The starting design was a helical minibinder of 68 residues that could not be placed reliably on its target, a carboxymuconolactone decarboxylase-like domain-containing protein. All structures and binding effects described here were computed, not measured.

Target sequence: MKLRVNYRTANPAVFKALMELEKAASSSGIDPITYELIKLRASQINGCAFCLDMHSEDLMNKGESLQRIMLLSVWREAPIYTEKECAVLELTEHVTQVSSAGVPDELYNRVRDYYDEAEYAALILAIITINSWNRIAISTSMFPGCFD

Starting binder: SDKTLDEIFYDLYHLASNGGSLDQSQDLYDATERFLANTPDATDGEVPDAHDVKELLEEYMADLRAAQ

Modelled complex:
């Protein structure tokens, strides 16, 4: 496999902008495990191998079980996620594929059962941020170990 | 030993996304300084990228100190 372009060296402003977004998302008050679940789920949907490799390892290092990592892509059929986690995972799917069905009021209301308005905005930022990382990685043909 | 620029970028992303400590941030800052010291004739793209990493780390560490 071959890297299409190293965007960080070709246009360093791109990486700087993405890092400002990441800084805002990671410091917004979202629980670290929840943020990593968002990252992994979005990366599964978008098919980003580089991001899947990174974020599955990050979850394991934070003590997440292999079962919860492996079943995340089919979370609806696995009774091992809390209702709060299920709401976040569904939100992640809808925001990642926002042109498909938007975010229905019913889903918004279920997320709001657990998150206030400021926290909801932080969840949206988190989803946008990982989707941005997925898009740049896929569009530049990044793969696990491409910078080794 | 010394990190490449790509390793510095990878570590910066990983540090920010996992909520790195002041010590981890300082270690990466020092590695970035060593990169810059060892590449005085690096291409404009490589040298400006390392200065951008330093700037982001300085902001991150300042935010961590302010939160204490």
């Amino acid at each position: 496999m071959k890297l299409r372009v190293n965007y960080r060296t070709a246009n360093p402003a791109v990486f700087k902008a993405l890092m400002e977004l990441e800084k805002a998302a990671s410091s917004s008050g979202i629980d670290p495990i929840t943020y990593e679940l968002i990252k992994l789920r979005a990366s599964q949907i978008n098919g980003c191998a580089f991001c899947l490799d990174m974020h599955s390892e990050d979850l394991m290092n934070k003590g997440e079980s292999l079962q919860r990592i492996m079943l995340l892509s089919v979370w609806r059929e696995a009774p091992i996620y809390t209702e709060k986690e299920c709401a976040v995972l569904e939100l992640t799917e809808h925001v990642t594929q926002v042109s498909s069905a938007g975010v229905p009021d019913e889903l918004y209301n279920r997320v709001r059962d657990y998150y206030d308005e400021a926290e909801y905005a932080a969840l949206i930022l988190a989803i946008i941020t990982i989707n941005s990382w997925n898009r740049i990685a896929i569009s530049t043909s990044m793969f696990p170990g491409c910078f080794d | 030993s010394d990190k490449t620029l790509d390793e510095i970028f990878y570590d910066l992303y990983h540090l920010a996304s996992n909520g790195g400590s002041l010590d981890q941030s300082q270690d990466l800052y020092d590695a970035t300084e060593r990169f810059l010291a060892n590449t005085p004739d690096a291409t404009d793209g490589e040298v400006p990228d390392a200065h951008d990493v330093k700037e982001l780390l300085e902001e991150y560490m300042a935010d961590l100190r302010a939160a204490q």

Each design added mutations to the best design so far, and only improvements were carried forward.

## Design 1: F9I and D52S

F9I in helix 1 and D52S in helix 3 replaced residues whose target partners were unknown. For this variant, predicted binding deteriorated. Its placement remained uncertain, so no contact explained the loss.

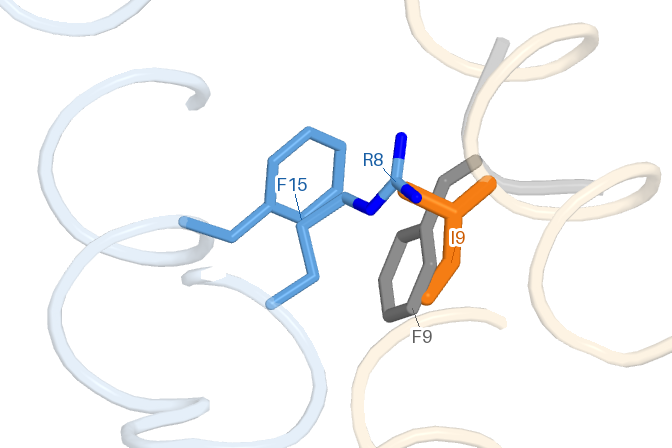
F9I with target Arg8 and Phe15, showing the old side chain in gray, the new one in orange and target residues in blue. These views use one predicted model apiece and draw its polar contacts as dashes; the text follows the consensus of the predictions, so the two can differ.

## Design 2: Y13K and E59Y

Y13K exchanged a helix 1 aromatic ring for a positive charge, and E59Y put a ring in place of a helix 3 acid. Neither original residue had assignable contacts. With both applied, computed binding went down, and no dependable pose emerged to show why.

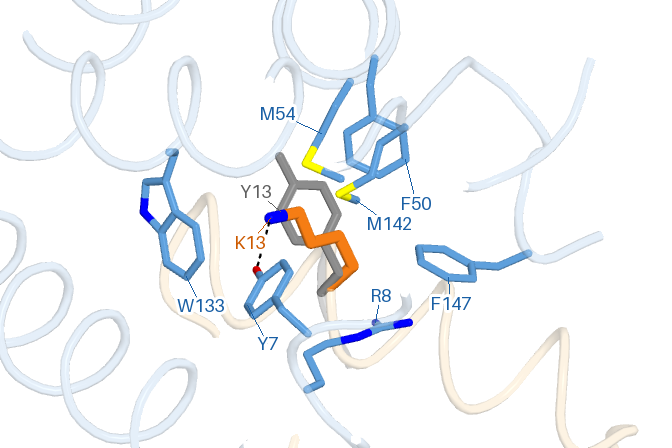
Y13K near target Phe50, Met54 and Trp133, with the old binder overlaid on the new pose.

## Design 3: E7N and Y13L

Helix 1 was altered by E7N and Y13L, at positions with unresolved contacts. The binder's modelled grip stayed about as it was. Leucine kept position 13 hydrophobic, but with no settled interface this said little about the site's needs.

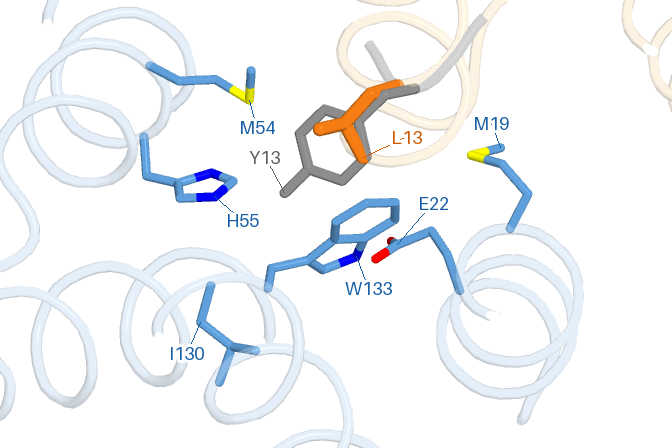
Y13L with target Met19, Met54, His55 and Trp133.

## Design 4: E7D and N18D

E7D shortened an acid and N18D introduced one, at helix 1 positions with no established partners. The starting design was predicted to remain the better binder. The variant's position was too uncertain to suggest a cause.

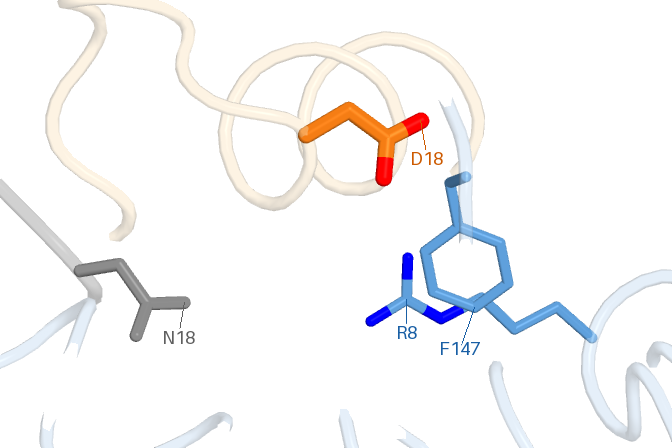
N18D near target Arg8 and Phe147, with the old binder overlaid on the new pose.

## Design 5: S17E

S17E replaced a small helix 1 hydroxyl, its contacts unknown, with a longer acid. Predicted binding went down. Size or charge may have been responsible, though no reliable structure supported either.

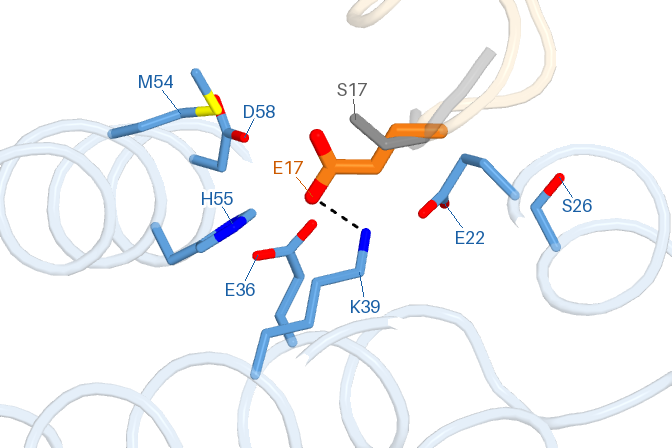
S17E with target Glu22, Glu36, Lys39 and Asp58.

## Design 6: L5A and E59R

L5A trimmed a helix 1 side chain and E59R reversed a helix 3 charge, both at sites with undefined contacts. For this pair, computed binding declined. The complex stayed unresolved, leaving the decline unexplained.

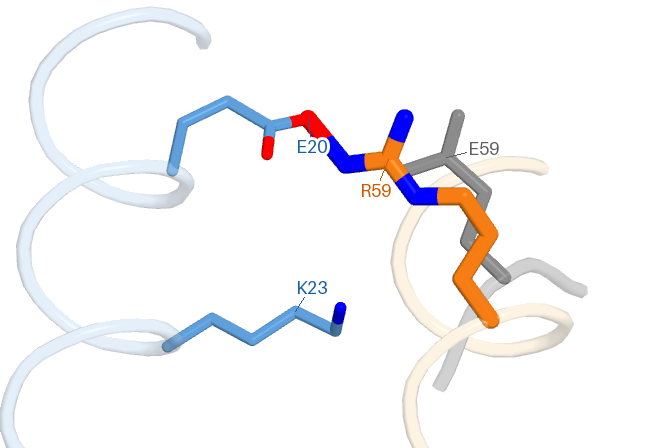
E59R with target Glu20 and Lys23.

## Design 7: F9V and A16R

F9V and A16R put a smaller hydrophobic residue and a long basic one into helix 1, where neither predecessor had known partners. Once they were applied, predicted binding fell. No trustworthy contacts were available to explain it.

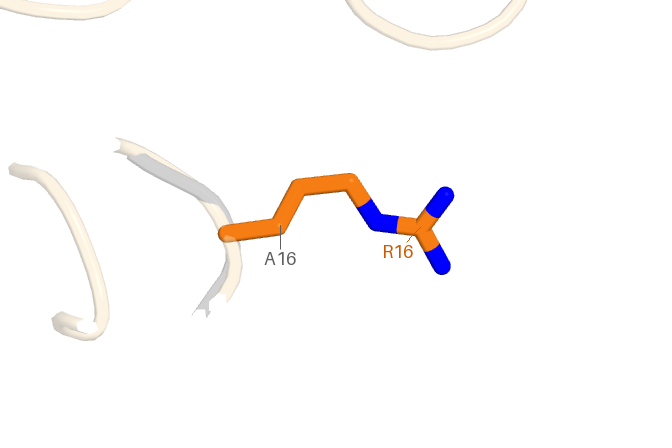
A16R with the old binder overlaid on the new pose and no target residue close enough to draw.

## Design 8: D6R

The binder was altered by D6R, a charge reversal at a helix 1 site with undetermined contacts. Its expected hold on the target was essentially unchanged, and its placement was still doubtful.

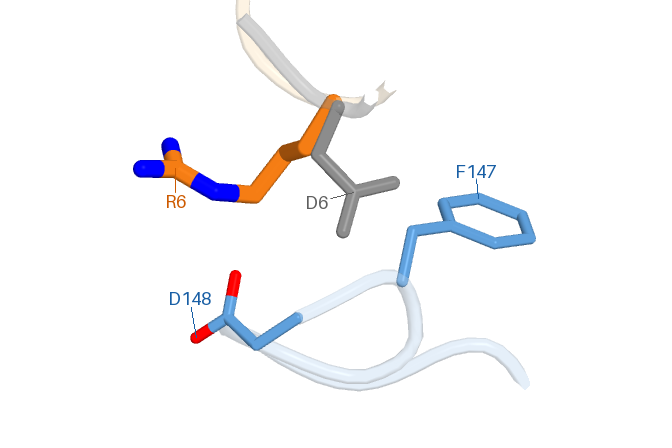
D6R near target Phe147 and Asp148, with the old binder overlaid on the new pose.

## Design 9: N18K

N18K replaced a neutral helix 1 amide, which had no assigned partner, with a positive charge. The starting design remained the better predicted binder. Both charges had now fared poorly here, the negative one alongside another mutation, without a structural explanation.

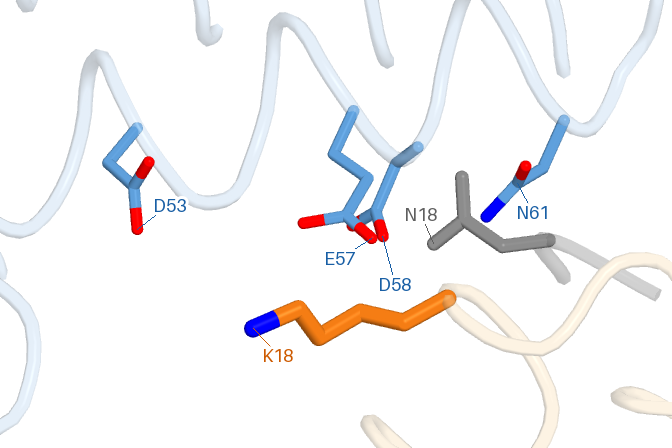
N18K near target Asp53, Glu57 and Asp58, with the old binder overlaid on the new pose.

## Design 10: A16I and P48E

A16I enlarged a helix 1 side chain and P48E replaced a helix 3 proline. Neither original residue had defined contacts. Predicted binding rose sharply, and this became the best design so far.

The binder now adopted a credible pose. Its Ile16 lay against target Met19, Glu22 and Lys23, with a backbone hydrogen bond to target Ser26, while its Glu48 met target Pro12. Isoleucine plausibly supplied nonpolar surface that alanine lacked, and removing proline may have steadied helix 3. The contributions could not be separated.

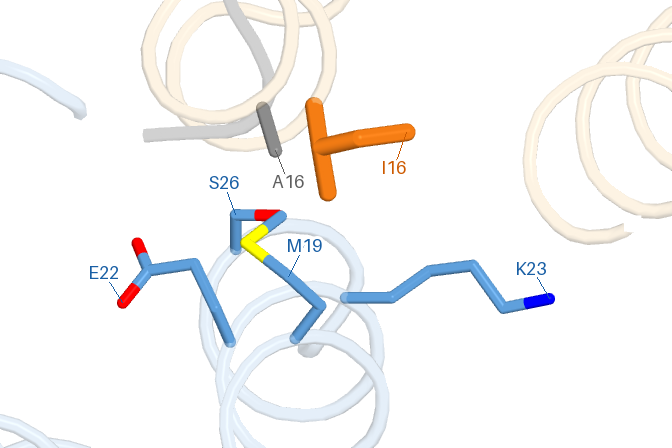
A16I with target Met19, Glu22, Lys23 and Ser26.

## Design 11: F9Q and D52V

F9Q replaced a ring resting against target Arg8 and Phe15, and D52V replaced an acid touching target Lys16. For this variant, predicted binding improved, and both mutations were carried forward.

Binder Gln9 kept the ring's partners and added a hydrogen bond to Arg8, while Val52 contacted target Pro12 as well as Lys16. Elsewhere, binder Asp49 reached target Arg8 and binder Leu56 reached Lys16, although binder Leu12 lost target Met19. An amide suits arginine and valine suits a nonpolar proline ring, so either mutation could have helped.

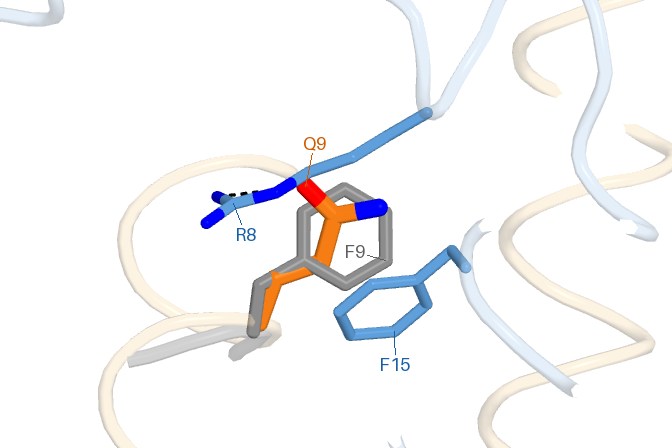
F9Q with target Arg8 and Phe15.

## Design 12: D6P and Y13F

D6P changed a residue lying against target Phe147. Y13F changed a tyrosine nestled among target Met19, Glu22, Met54, His55 and Trp133 and hydrogen-bonded to Lys39. With both applied, computed binding stayed roughly flat, and neither was kept.

Binder Pro6 and Phe13 preserved the packing, and binder Leu12 regained target Met19, but the bond to Lys39 disappeared. The ring seemed to matter more than its hydroxyl, although compensation was possible.

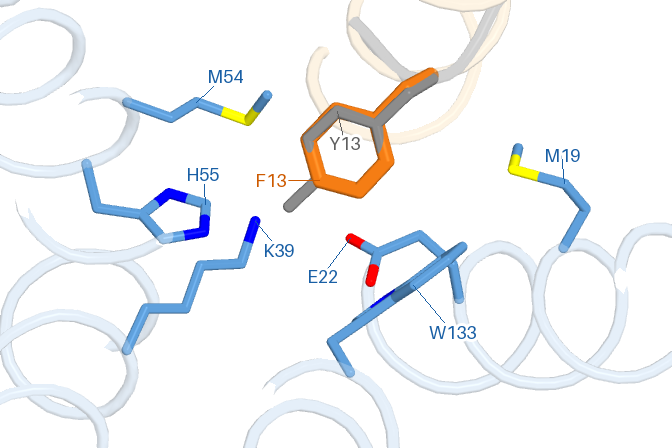
Y13F with target Met19, Lys39, Met54 and Trp133.

## Design 13: L12K and E55D

The binder was altered by L12K, at a leucine touching target Phe15, and E55D, at a glutamate salt-bridged to target Lys16. Its predicted grip loosened greatly, and it could no longer be placed with confidence. A charge facing a hydrophobic surface, an acid too short for its partner, or both may have been responsible.

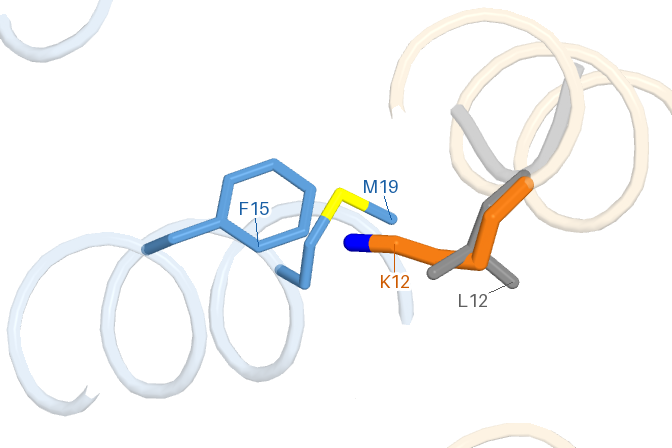
L12K with target Phe15 and Met19, the variant overlaid on the earlier design's pose.

## Design 14: H14R and V52D

H14R replaced a helix 1 histidine that touched target Met54 and hydrogen-bonded to Asp58. V52D restored the acid where valine met target Pro12 and Lys16. Design 11 remained the better predicted binder.

Binder Arg14 kept Met54 and formed a salt bridge with Asp58, while Asp52 bridged to Lys16 but lost Pro12. Binder Tyr10 and Leu12 gained packing, whereas Asp49 and Leu56 lost some and Tyr13 lost its bond to target Lys39. The new salt bridges apparently did not repay these losses.

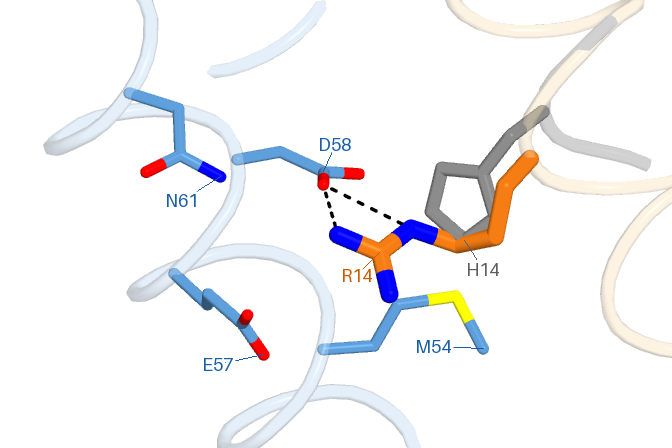
H14R with target Met54, Glu57, Asp58 and Asn61.

## Design 15: S17Q and G45Y

S17Q lengthened a serine hydrogen-bonded to target Glu22 and Lys39. G45Y added a ring to a helix 3 glycine that grazed target Thr9 and Pro12. Predicted binding dropped steeply.

Binder Gln17 bonded to target Glu36, Lys39 and Asp58, and Tyr45 leaned on Pro12. However, binder Ile16 lost its backbone bond to target Ser26, and binder Val52 lost Pro12. The larger residues may have displaced their neighbours, consistent with S17E.

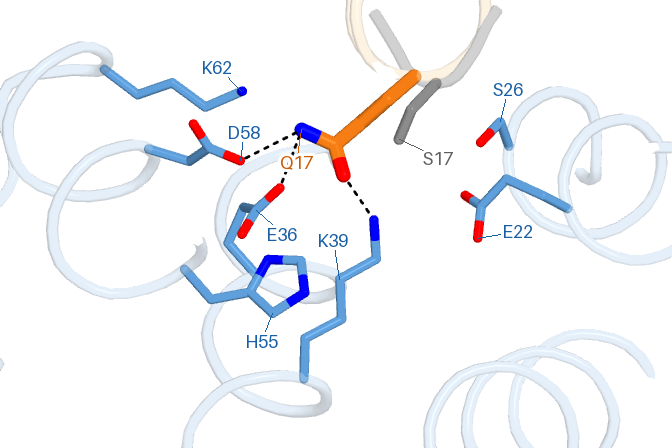
S17Q with target Glu22, Glu36, Lys39 and Asp58.

## Design 16: D6L and Y13F

D6L replaced the acid beside target Phe147, and Y13F removed the hydroxyl bonded to target Lys39. For this variant, computed binding deteriorated severely.

Both new residues retained their packing, but the Lys39 bond was gone. Binder Gln9 also lost its hydrogen bond to target Arg8, and binder Glu46 and Val52 lost target Thr9 and Pro12, respectively. Only position 6 differed from design 12, suggesting that leucine there unsettled the nearby interface, at least alongside Y13F.

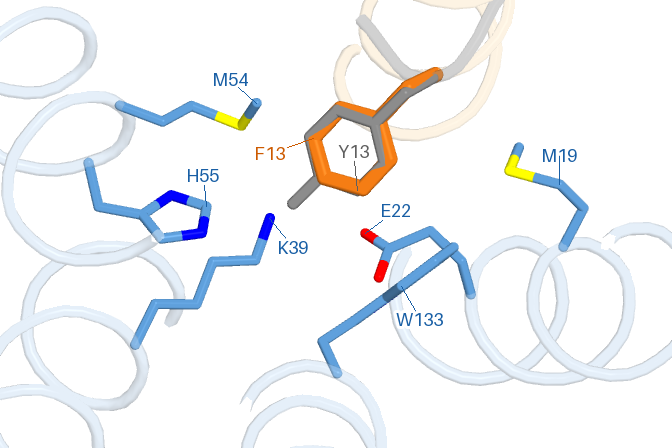
Y13F with target Glu22, Lys39, His55 and Trp133.

## Design 17: D49G

D49G removed a helix 3 side chain that rested against target Arg8 and Pro12. With it applied, predicted binding went up greatly, making this the best design so far.

Binder Gly49 only brushed those residues, and binder Leu12 regained target Met19. That contact had also returned in designs 12 and 14, so it hardly explained the gain alone. Removing the aspartate may have relieved crowding or avoided partial burial of a charge.

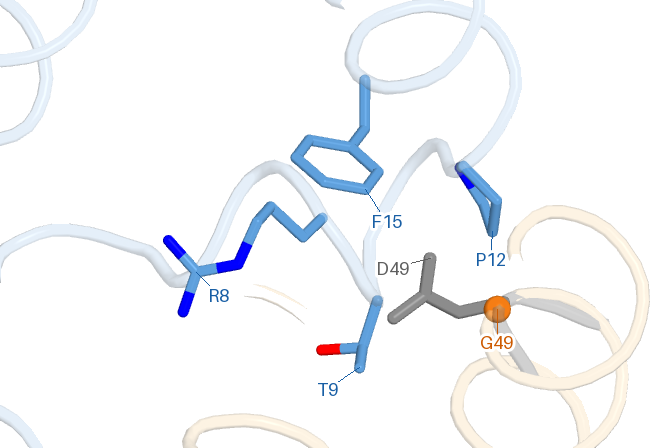
D49G with target Arg8, Thr9, Pro12 and Phe15.

## Design 18: L5D and E55Y

The binder was altered by L5D, at a leucine in marginal contact with target Thr9, and E55Y, at the glutamate paired with target Lys16. Its modelled grip loosened.

Binder Asp5 remained peripheral, and Tyr55 lay against Lys16 without a salt bridge. Losing that charge pair was a plausible cause, though L5D may have contributed.

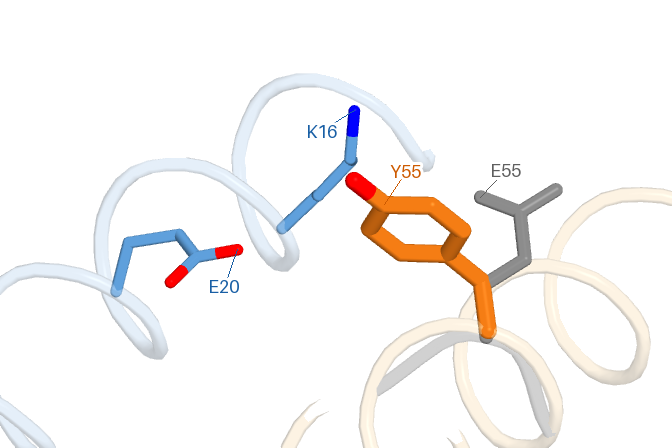
E55Y with target Lys16 and Glu20.

## Final design and target preferences

Design 17 was the best overall, carrying F9Q, A16I, P48E, D49G and D52V. It was predicted to bind far better than the start, with a confidently modelled interface.

Final binder: SDKTLDEIQYDLYHLISNGGSLDQSQDLYDATERFLANTPDATDGEVEGAHVVKELLEEYMADLRAAQ

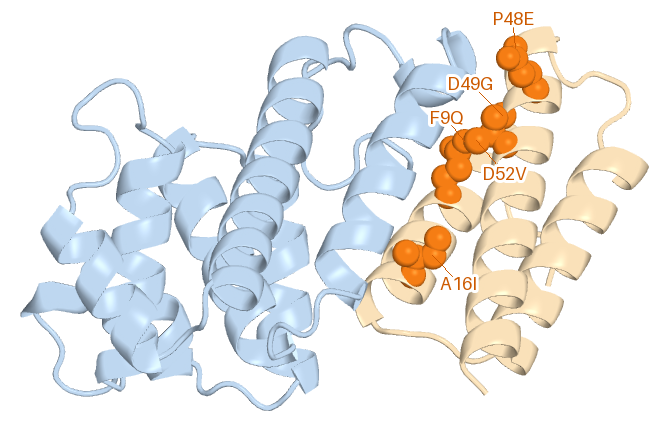
The final complex, with the target pale blue, the binder pale orange and side chains that differ from the start as orange spheres.

The predictions favored a hydrophobic centre on binder helix 1: Leu12 against target Phe15 and Met19, an aromatic residue at position 13 among target Met19, Met54, His55 and Trp133, and Ile16 against target Met19 and Lys23. Polar residues bordered it. In the final model, binder Asp6 and Gln9 engaged target Arg8, His14 bonded to target Asp58, a small Ser17 to target Glu22 and Lys39, and Asn18 to target Lys62.

On helix 3, they favored glycine at position 49, with Glu48 and a compact, nonpolar Val52 beside target Pro12, and Leu56 against target Lys16 and Met19. Binder Glu55 paired with target Lys16, and binder Glu59 and Asp63 with target Lys23.

The predictions disfavored designs with lysine at binder positions 12 or 13, larger residues at 17, charge at 18, leucine at 6, or replacements for the glutamates at 55 and 59, although most of that evidence came from paired mutations. They also gave no advantage to new salt bridges or hydrogen bonds that came at the expense of the existing fit.